The starting design was an 88-residue minibinder against an ATP-cone domain-containing protein.

Target: MSEGHPNRPTIDVIKRGKRPSEEFDPTKLHHSIMATCLSIRTPEGQADDIAKSVTLGVMSWCETRPEITTNDIRHRATQLLQKLHTDAAFVYQHHKTIM

Starting binder: NEKEVKRLIKELKEILEELEEVIKEIEEKEDKSRIDKYMLYVLKDDVKDVKELIEKLENGISSDEILRNSKRIIESNINLIKIYEEIQ

Computed backbone of the complex, before any changes:
């Protein structure tokens, strides 16, 4: 069970050892997307906007799916990023990002 | 252009009011969702940036970058709030 950080609630004890959608850290996802965008020279403001859109979209998508793996989250983030910045999506997909 | 700067100050102040209103509404919730907590994090960060832009523009500091950032952050937060409201 997790009692700690306000950004990391845990609701599925049976699946310990995996990061279900409700255990992933949205702030880490945000900064991972932002870093990816910055690595290919996306202006900082635009990178932040993209990161917020992708992160919020992943969080919304996860709300209806109780048994999601870290790979599912990364795949969904890639899909959303593809719609906003194709080159960033390619780089994100090929750089391991742990949520 | 002085007319554009005055318009941007007005729009920045309008979005600032909306941001602070949404933040207050979320802070008053007894049981905050994970999305609520993430929104508090990003909105509070944007409030800081909006306030800095207003201060710079009111003090006559209006480089092309500041004007572009002002326009971007206004549109960005309008869209962010819209998405958040649609999720609710």
């Amino acid at each position: 069970m997790s009692e700690g950080h306000p950004n990391r609630p845990t609701i599925d004890v049976i699946k310990r050892g995996k990061r279900p959608s409700e255990e992933f850290d949205p702030t880490k996802l945000h900064h991972s997307i932002m870093a990816t965008c910055l690595s290919i020279r996306t202006p900082e403001g635009q990178a932040d906007d993209i990161a917020k859109s992708v992160t919020l979209g992943v969080m919304s998508w996860c709300e209806t799916r109780p048994e999601i793996t870290t790979n599912d989250i990364r795949h969904r983030a890639t899909q959303l990023l593809q719609k906003l910045h194709t080159d960033a999506a390619f780089v994100y997909q090929h750089h391991k990002t742990i949520m | 252009n002085e007319k554009e700067v005055k318009r941007l100050i007005k729009e920045l102040k309008e979005i600032l009011e909306e941001l602070e209103e949404v933040i207050k509404e979320i802070e008053e919730k007894e049981d905050k969702s994970r999305i609520d907590k993430y929104m508090l994090y990003v909105l509070k960060d944007d409030v800081k940036d909006v306030k800095e832009l207003i201060e710079k523009l009111e003090n006559g500091i209006s480089s092309d970058e500041i004007l572009r950032n002002s326009k971007r952050i206004i549109e960005s937060n309008i869209n962010l709030i819209k998405i958040y409201e649609e999720i609710q």

The binder lay with its second and third helices against a mostly helical surface. From helix 2, Y38 reached the target's P26, H30, T55 and M59, and Y41 hydrogen-bonded to the target's H31. Helix 3 ran alongside the target's D49, K52, L56 and S60. All structures here were computed, as was every judgment of whether a change strengthened, weakened or preserved binding. Substitutions always refer to the binder.

## Step 1: position 34

R34→L replaced a helix 2 arginine that lay against the target's F24 and hydrogen-bonded to the backbone of its S21. The binder with this substitution was predicted to outbind the starting design and became the best design so far. Leucine settled among the target's P9, I11, P26 and M59. These nonpolar neighbors may have suited arginine poorly, so its removal could have mattered as much as the new packing.

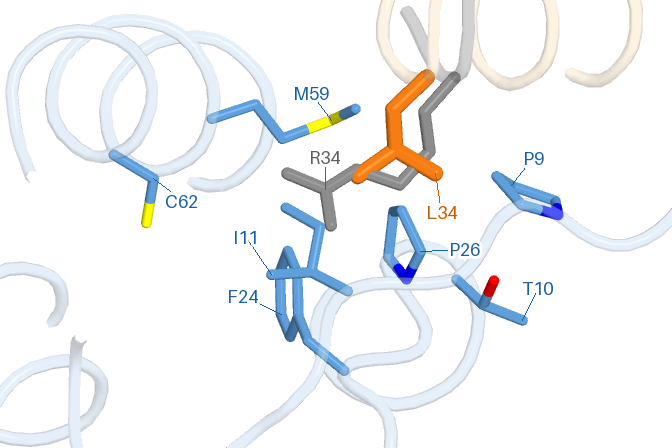
R34→L among the target's P9, I11, F24, P26 and M59, with the old side chain gray, the new one orange and target residues blue. In every panel, a dashed line is a polar contact in that particular model; the text goes by what most predictions agree on, which may be fewer bonds.

## Step 2: positions 34, 35, 37 and 84

L34→I, I35→V and K37→R in helix 2 came with Y84→F in helix 3. Besides L34's new contacts, I35 had touched the target's M59 and E63, K37 its P9, and Y84, faintly, its L56. The variant was predicted to bind far worse and was dropped. I34 kept only the target's P26 and V35 only its M59, while R37 and F84 had no lasting contact. Thinner packing was a plausible cause, though no single substitution could be blamed.

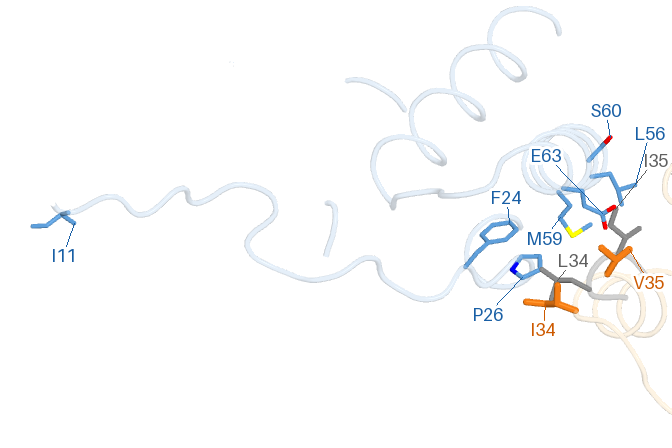
L34→I and I35→V near the target's I11, P26, M59 and E63.

## Step 3: position 42

V42→A trimmed a helix 2 side chain resting on the target's K52. The computed effect was about neutral, and valine stayed. Alanine still touched that lysine and added a hydrogen bond through the backbone, while the binder's D45 gained a salt bridge to it. Extra room may have let the lysine reach these partners, but with no net benefit.

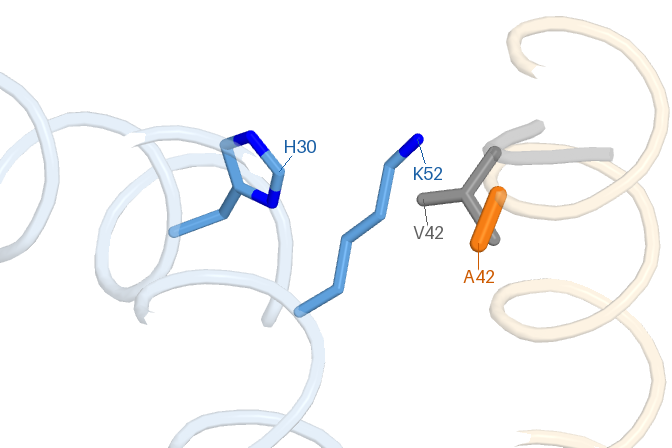
V42→A beside the target's H30 and K52.

## Step 4: positions 33, 42, 71 and 83

V42→A returned with S33→T in a loop and K71→R and I83→Q in helix 3. V42 had met the target's K52 and I83 its L56; S33 and K71 had no regular partner. Introduced into the best design so far, the set produced a predicted gain in binding, and all four were carried forward.

Q83 stayed against the target's L56 and hydrogen-bonded to its S53, at both side chain and backbone. A42 behaved as before, and T33 and R71 formed no stable contacts. Although glutamine made the most visible addition, the gain could be credited only to the group.

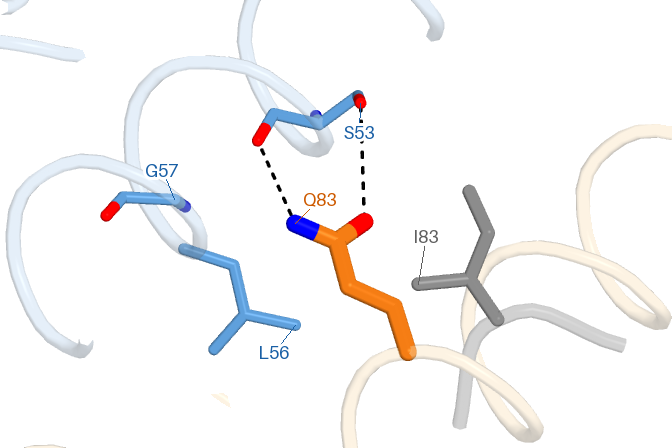
I83→Q next to the target's S53, L56 and G57.

## Step 5: positions 35, 42, 83 and 84

I35→V, A42→L, Q83→M and Y84→F altered residues facing, respectively, the target's M59 and E63, its K52, its S53 and L56, and the edge of L56. This binder was predicted to underperform the best design so far by a wide margin and was discarded. It could not be placed reliably on the target, so contacts offered no explanation. I35→V and Y84→F had also appeared in step 2, making them suspects without isolating either.

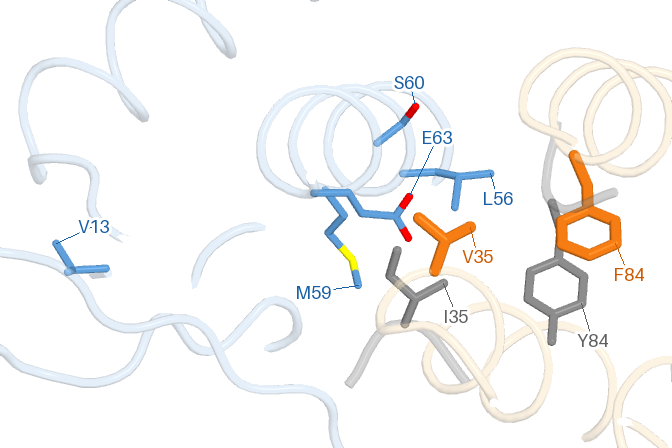
I35→V and Y84→F with the target's L56, M59, S60 and E63.

## Step 6: positions 34, 72, 80 and 87

L34→V accompanied R72→T, L80→A and I87→L in helix 3. L34 now rested on the target's P26 and M59. R72 had held the target's G45 and formed a salt bridge with its D49, L80 had lain against its K52, and I87 against its L56 and S60. The variant was expected to bind much worse and was not kept.

The binder shifted. V34 lost the target's M59, T72 made no salt bridge, A80 hardly reached the target, and L87 retained only its S60. Shrinking several supports together probably unsettled the fit.

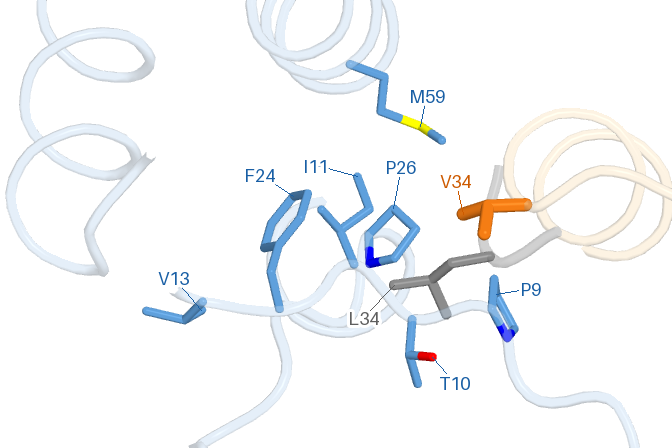
L34→V near the target's T10, P26 and M59.

## Step 7: position 72

R72→T was then made alone, replacing the arginine that hydrogen-bonded to the target's G45 backbone and paired with its D49. The predicted effect was unfavorable, and arginine stayed. Threonine merely rested on the target's G45. Short and uncharged, it presumably could not replace arginine's reach to the acid. The loss was milder than in step 6, suggesting that the other substitutions there had added harm.

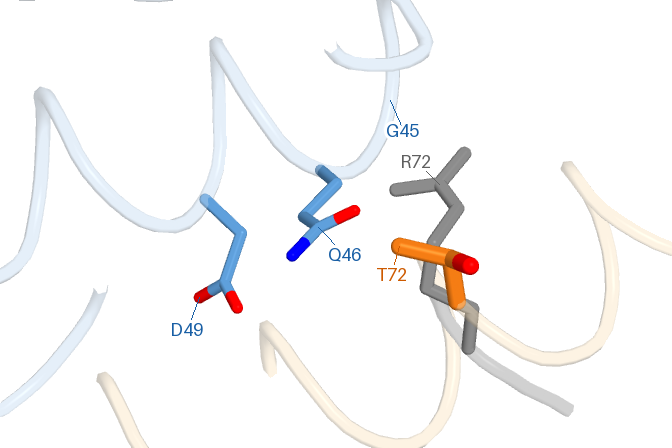
R72→T facing the target's G45, Q46 and D49.

## Step 8: positions 45, 72, 84 and 87

D45→L replaced a helix 2 acid that paired with the target's K52 but sat near its like-charged D48. With it came R72→Y, Y84→K and I87→V, at residues meeting the target's G45 and D49, the rim of its L56, and its L56 and S60. Together they produced a large predicted loss in binding and were set aside. No trustworthy arrangement of the complex emerged. Losing R72 probably contributed, given step 7.

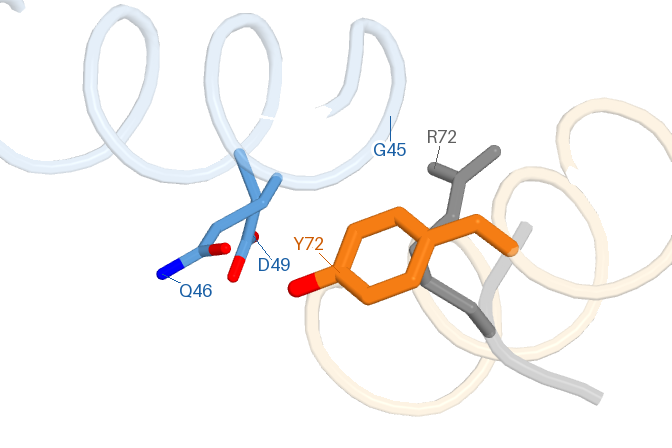
R72→Y with the target's G45, Q46 and D49.

## Step 9: position 39

M39→F changed a helix 2 residue that by now only grazed the target's L56. The resulting binder was predicted roughly to match the best design so far, which kept methionine. Phenylalanine also just brushed that leucine, so the position seemed too peripheral for a ring to help.

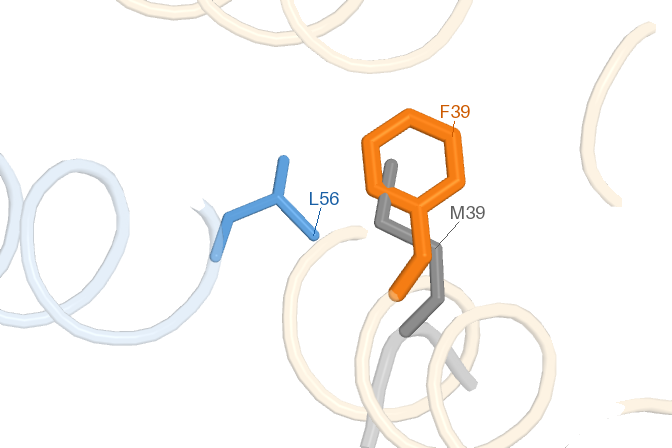
M39→F near the target's L56.

## Step 10: positions 34, 35, 45 and 46

L34→H, I35→M, D45→N and D46→E all fell in helix 2. The first pair had covered the target's P26, M59 and E63, and both aspartates had paired with its K52, close to its D48. The variant was computed to bind worse and was dropped.

H34 kept leucine's partners, M35 traded the target's E63 for its L56 and S60, and N45 disengaged. E46 retained the salt bridge but approached the target's D49 as well as D48. Added repulsion and altered packing at position 35 were both possible causes.

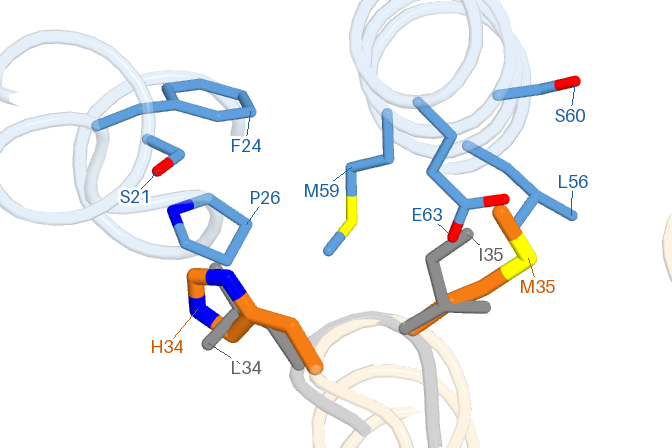
I35→M and L34→H against the target's P26, L56, M59, S60 and E63.

## Step 11: position 45

D45→M removed only the charge lying near the target's D48 and K52. The modelled effect was about neutral, and aspartate remained. Methionine skimmed the target's H30, D48 and K52. The lost attraction and the relieved repulsion may have cancelled, with the binder's D46 still available to the lysine.

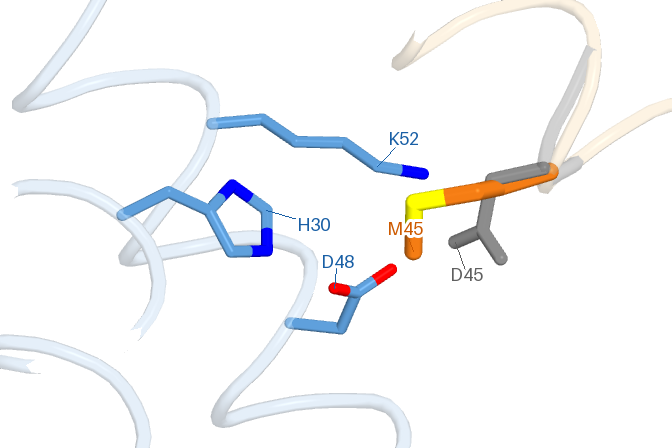
D45→M near the target's H30, D48 and K52, with the old binder laid onto the new pose.

## Step 12: position 83

Q83→S shortened the helix 3 residue that hydrogen-bonded to the target's S53 and leaned on its L56. In the best design so far, this produced essentially no predicted change in binding, and glutamine was retained. Serine lost the hydrogen bonds and scarcely met the leucine. Those bonds were apparently dispensable, which weakened them as an explanation for step 4.

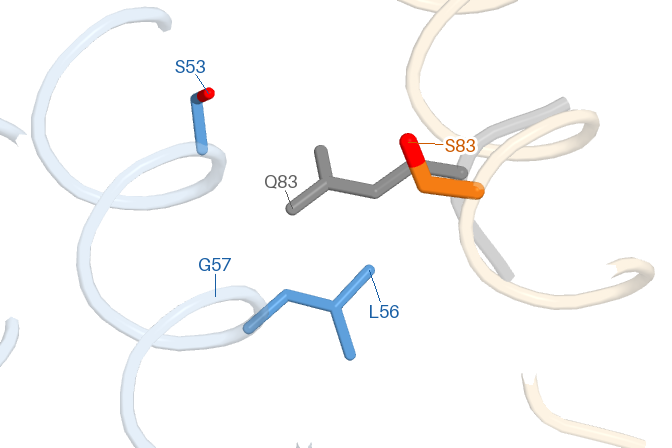
Q83→S beside the target's S53, L56 and G57.

## Step 13: position 34

L34→E put an acid where leucine had touched the target's P26 and M59. This binder was predicted about to equal the best design so far, and leucine stayed. Glutamate lay instead on the target's P9 and hydrogen-bonded to the backbone of its T10. The position evidently had more than one workable arrangement, so step 1 may have owed more to removing arginine than to adding hydrophobicity.

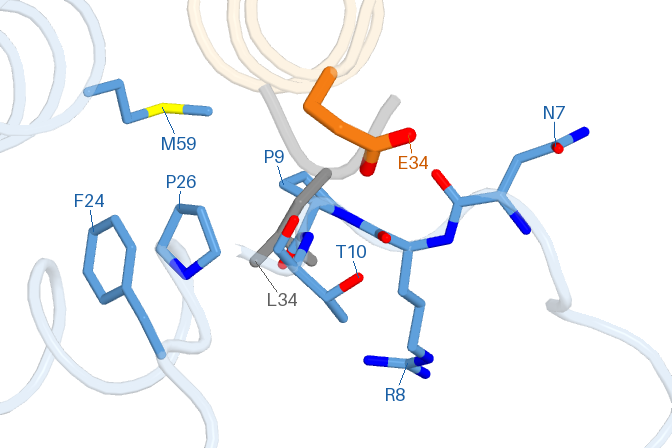
L34→E with the target's P9, T10, P26 and M59.

## Step 14: position 35

I35→H replaced the helix 2 isoleucine lying across the target's M59 and E63. The variant was predicted to bind worse and was not adopted. Histidine kept both partners and added hydrogen bonds to the target's E63 and to the backbone of its M59 and S60. The richer contacts did not explain the loss. Isoleucine's particular shape may have mattered, since designs with valine or methionine here had also declined, albeit alongside other changes.

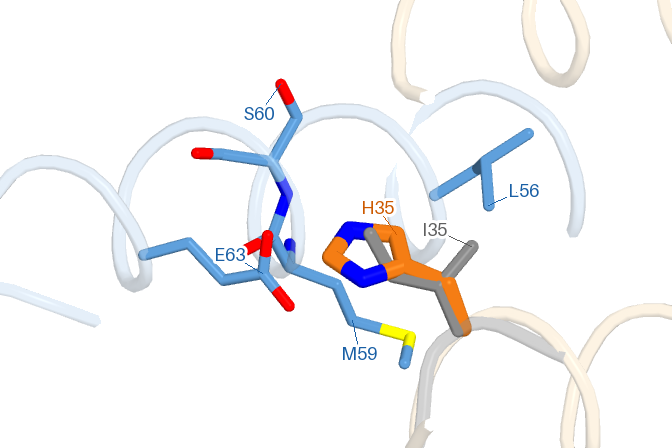
I35→H at the target's L56, M59, S60 and E63, with the old binder laid onto the new pose.

## Step 15: position 38

Y38→M removed the helix 2 ring that nestled among the target's P26, T55 and M59 and hydrogen-bonded to its H30. The computed effect was strongly unfavorable, and tyrosine stayed. Methionine reached only the target's P26 and M59. The binder's L34 also lost the target's P26, and its A42 and L80 lost interactions with K52. Tyrosine's broad ring and hydroxyl probably held the surrounding interface in place.

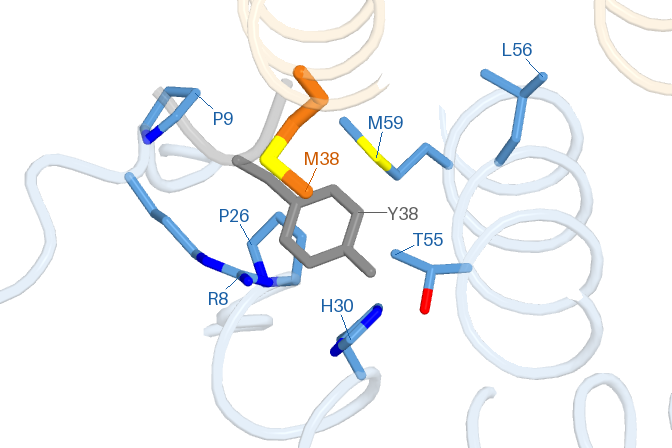
Y38→M among the target's P26, H30, T55 and M59.

## Step 16: positions 35, 42, 45 and 72

I35→L, A42→M, D45→E and R72→E changed residues that had met the target's M59 and E63, its K52 (both A42 and D45), and its G45 and D49. Introduced together, they produced a large predicted loss in binding and were discarded. The binder had no dependable placement, leaving the cause unresolved. An acid at position 72 could have repelled the target's D49, and methionine at 42 could have crowded its K52.

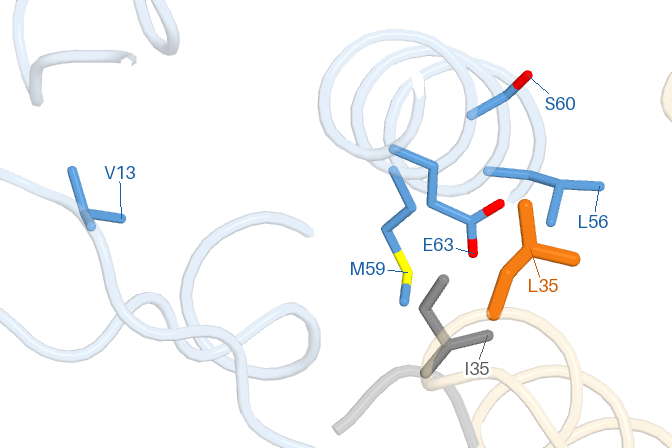
I35→L with the target's L56, M59, S60 and E63.

## The final design and what the target favored

The best design overall came from step 4 and carried S33→T, R34→L, V42→A, K71→R and I83→Q. It was predicted to bind far better than the start, with a confidently modelled interface.

Final binder: NEKEVKRLIKELKEILEELEEVIKEIEEKEDKTLIDKYMLYALKDDVKDVKELIEKLENGISSDEILRNSRRIIESNINLIKQYEEIQ

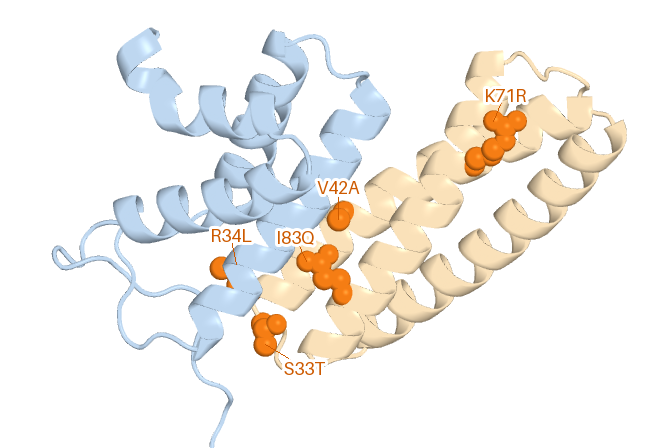
The whole final complex, target pale blue and binder pale orange, with side chains that differ from the start as orange spheres.

The predictions most clearly favored three binder residues: tyrosine at 38, spanning the target's P26, H30, T55 and M59; isoleucine at 35, over its M59 and E63; and a long, positive arginine at 72, reaching its G45 and D49. At position 34, leucine was preferred to arginine, and glutamate served about as well.

Alanine or valine suited position 42, beside the target's K52; larger residues were tested only in groups that fared badly. The binder's L80 and I87 lay along the target's K52, L56 and S60, and its Y41, D46 and S76 supplied polar contacts, but none was tested alone. Positions 39, 45 and 83 each tolerated a quite different side chain.

The predictions argued against losing the tyrosine at 38, the charge at 72 or the isoleucine at 35 and, less firmly, against bringing more negative charge toward the target's D48 and D49. Extra hydrogen bonds alone were a poor guide to predicted binding.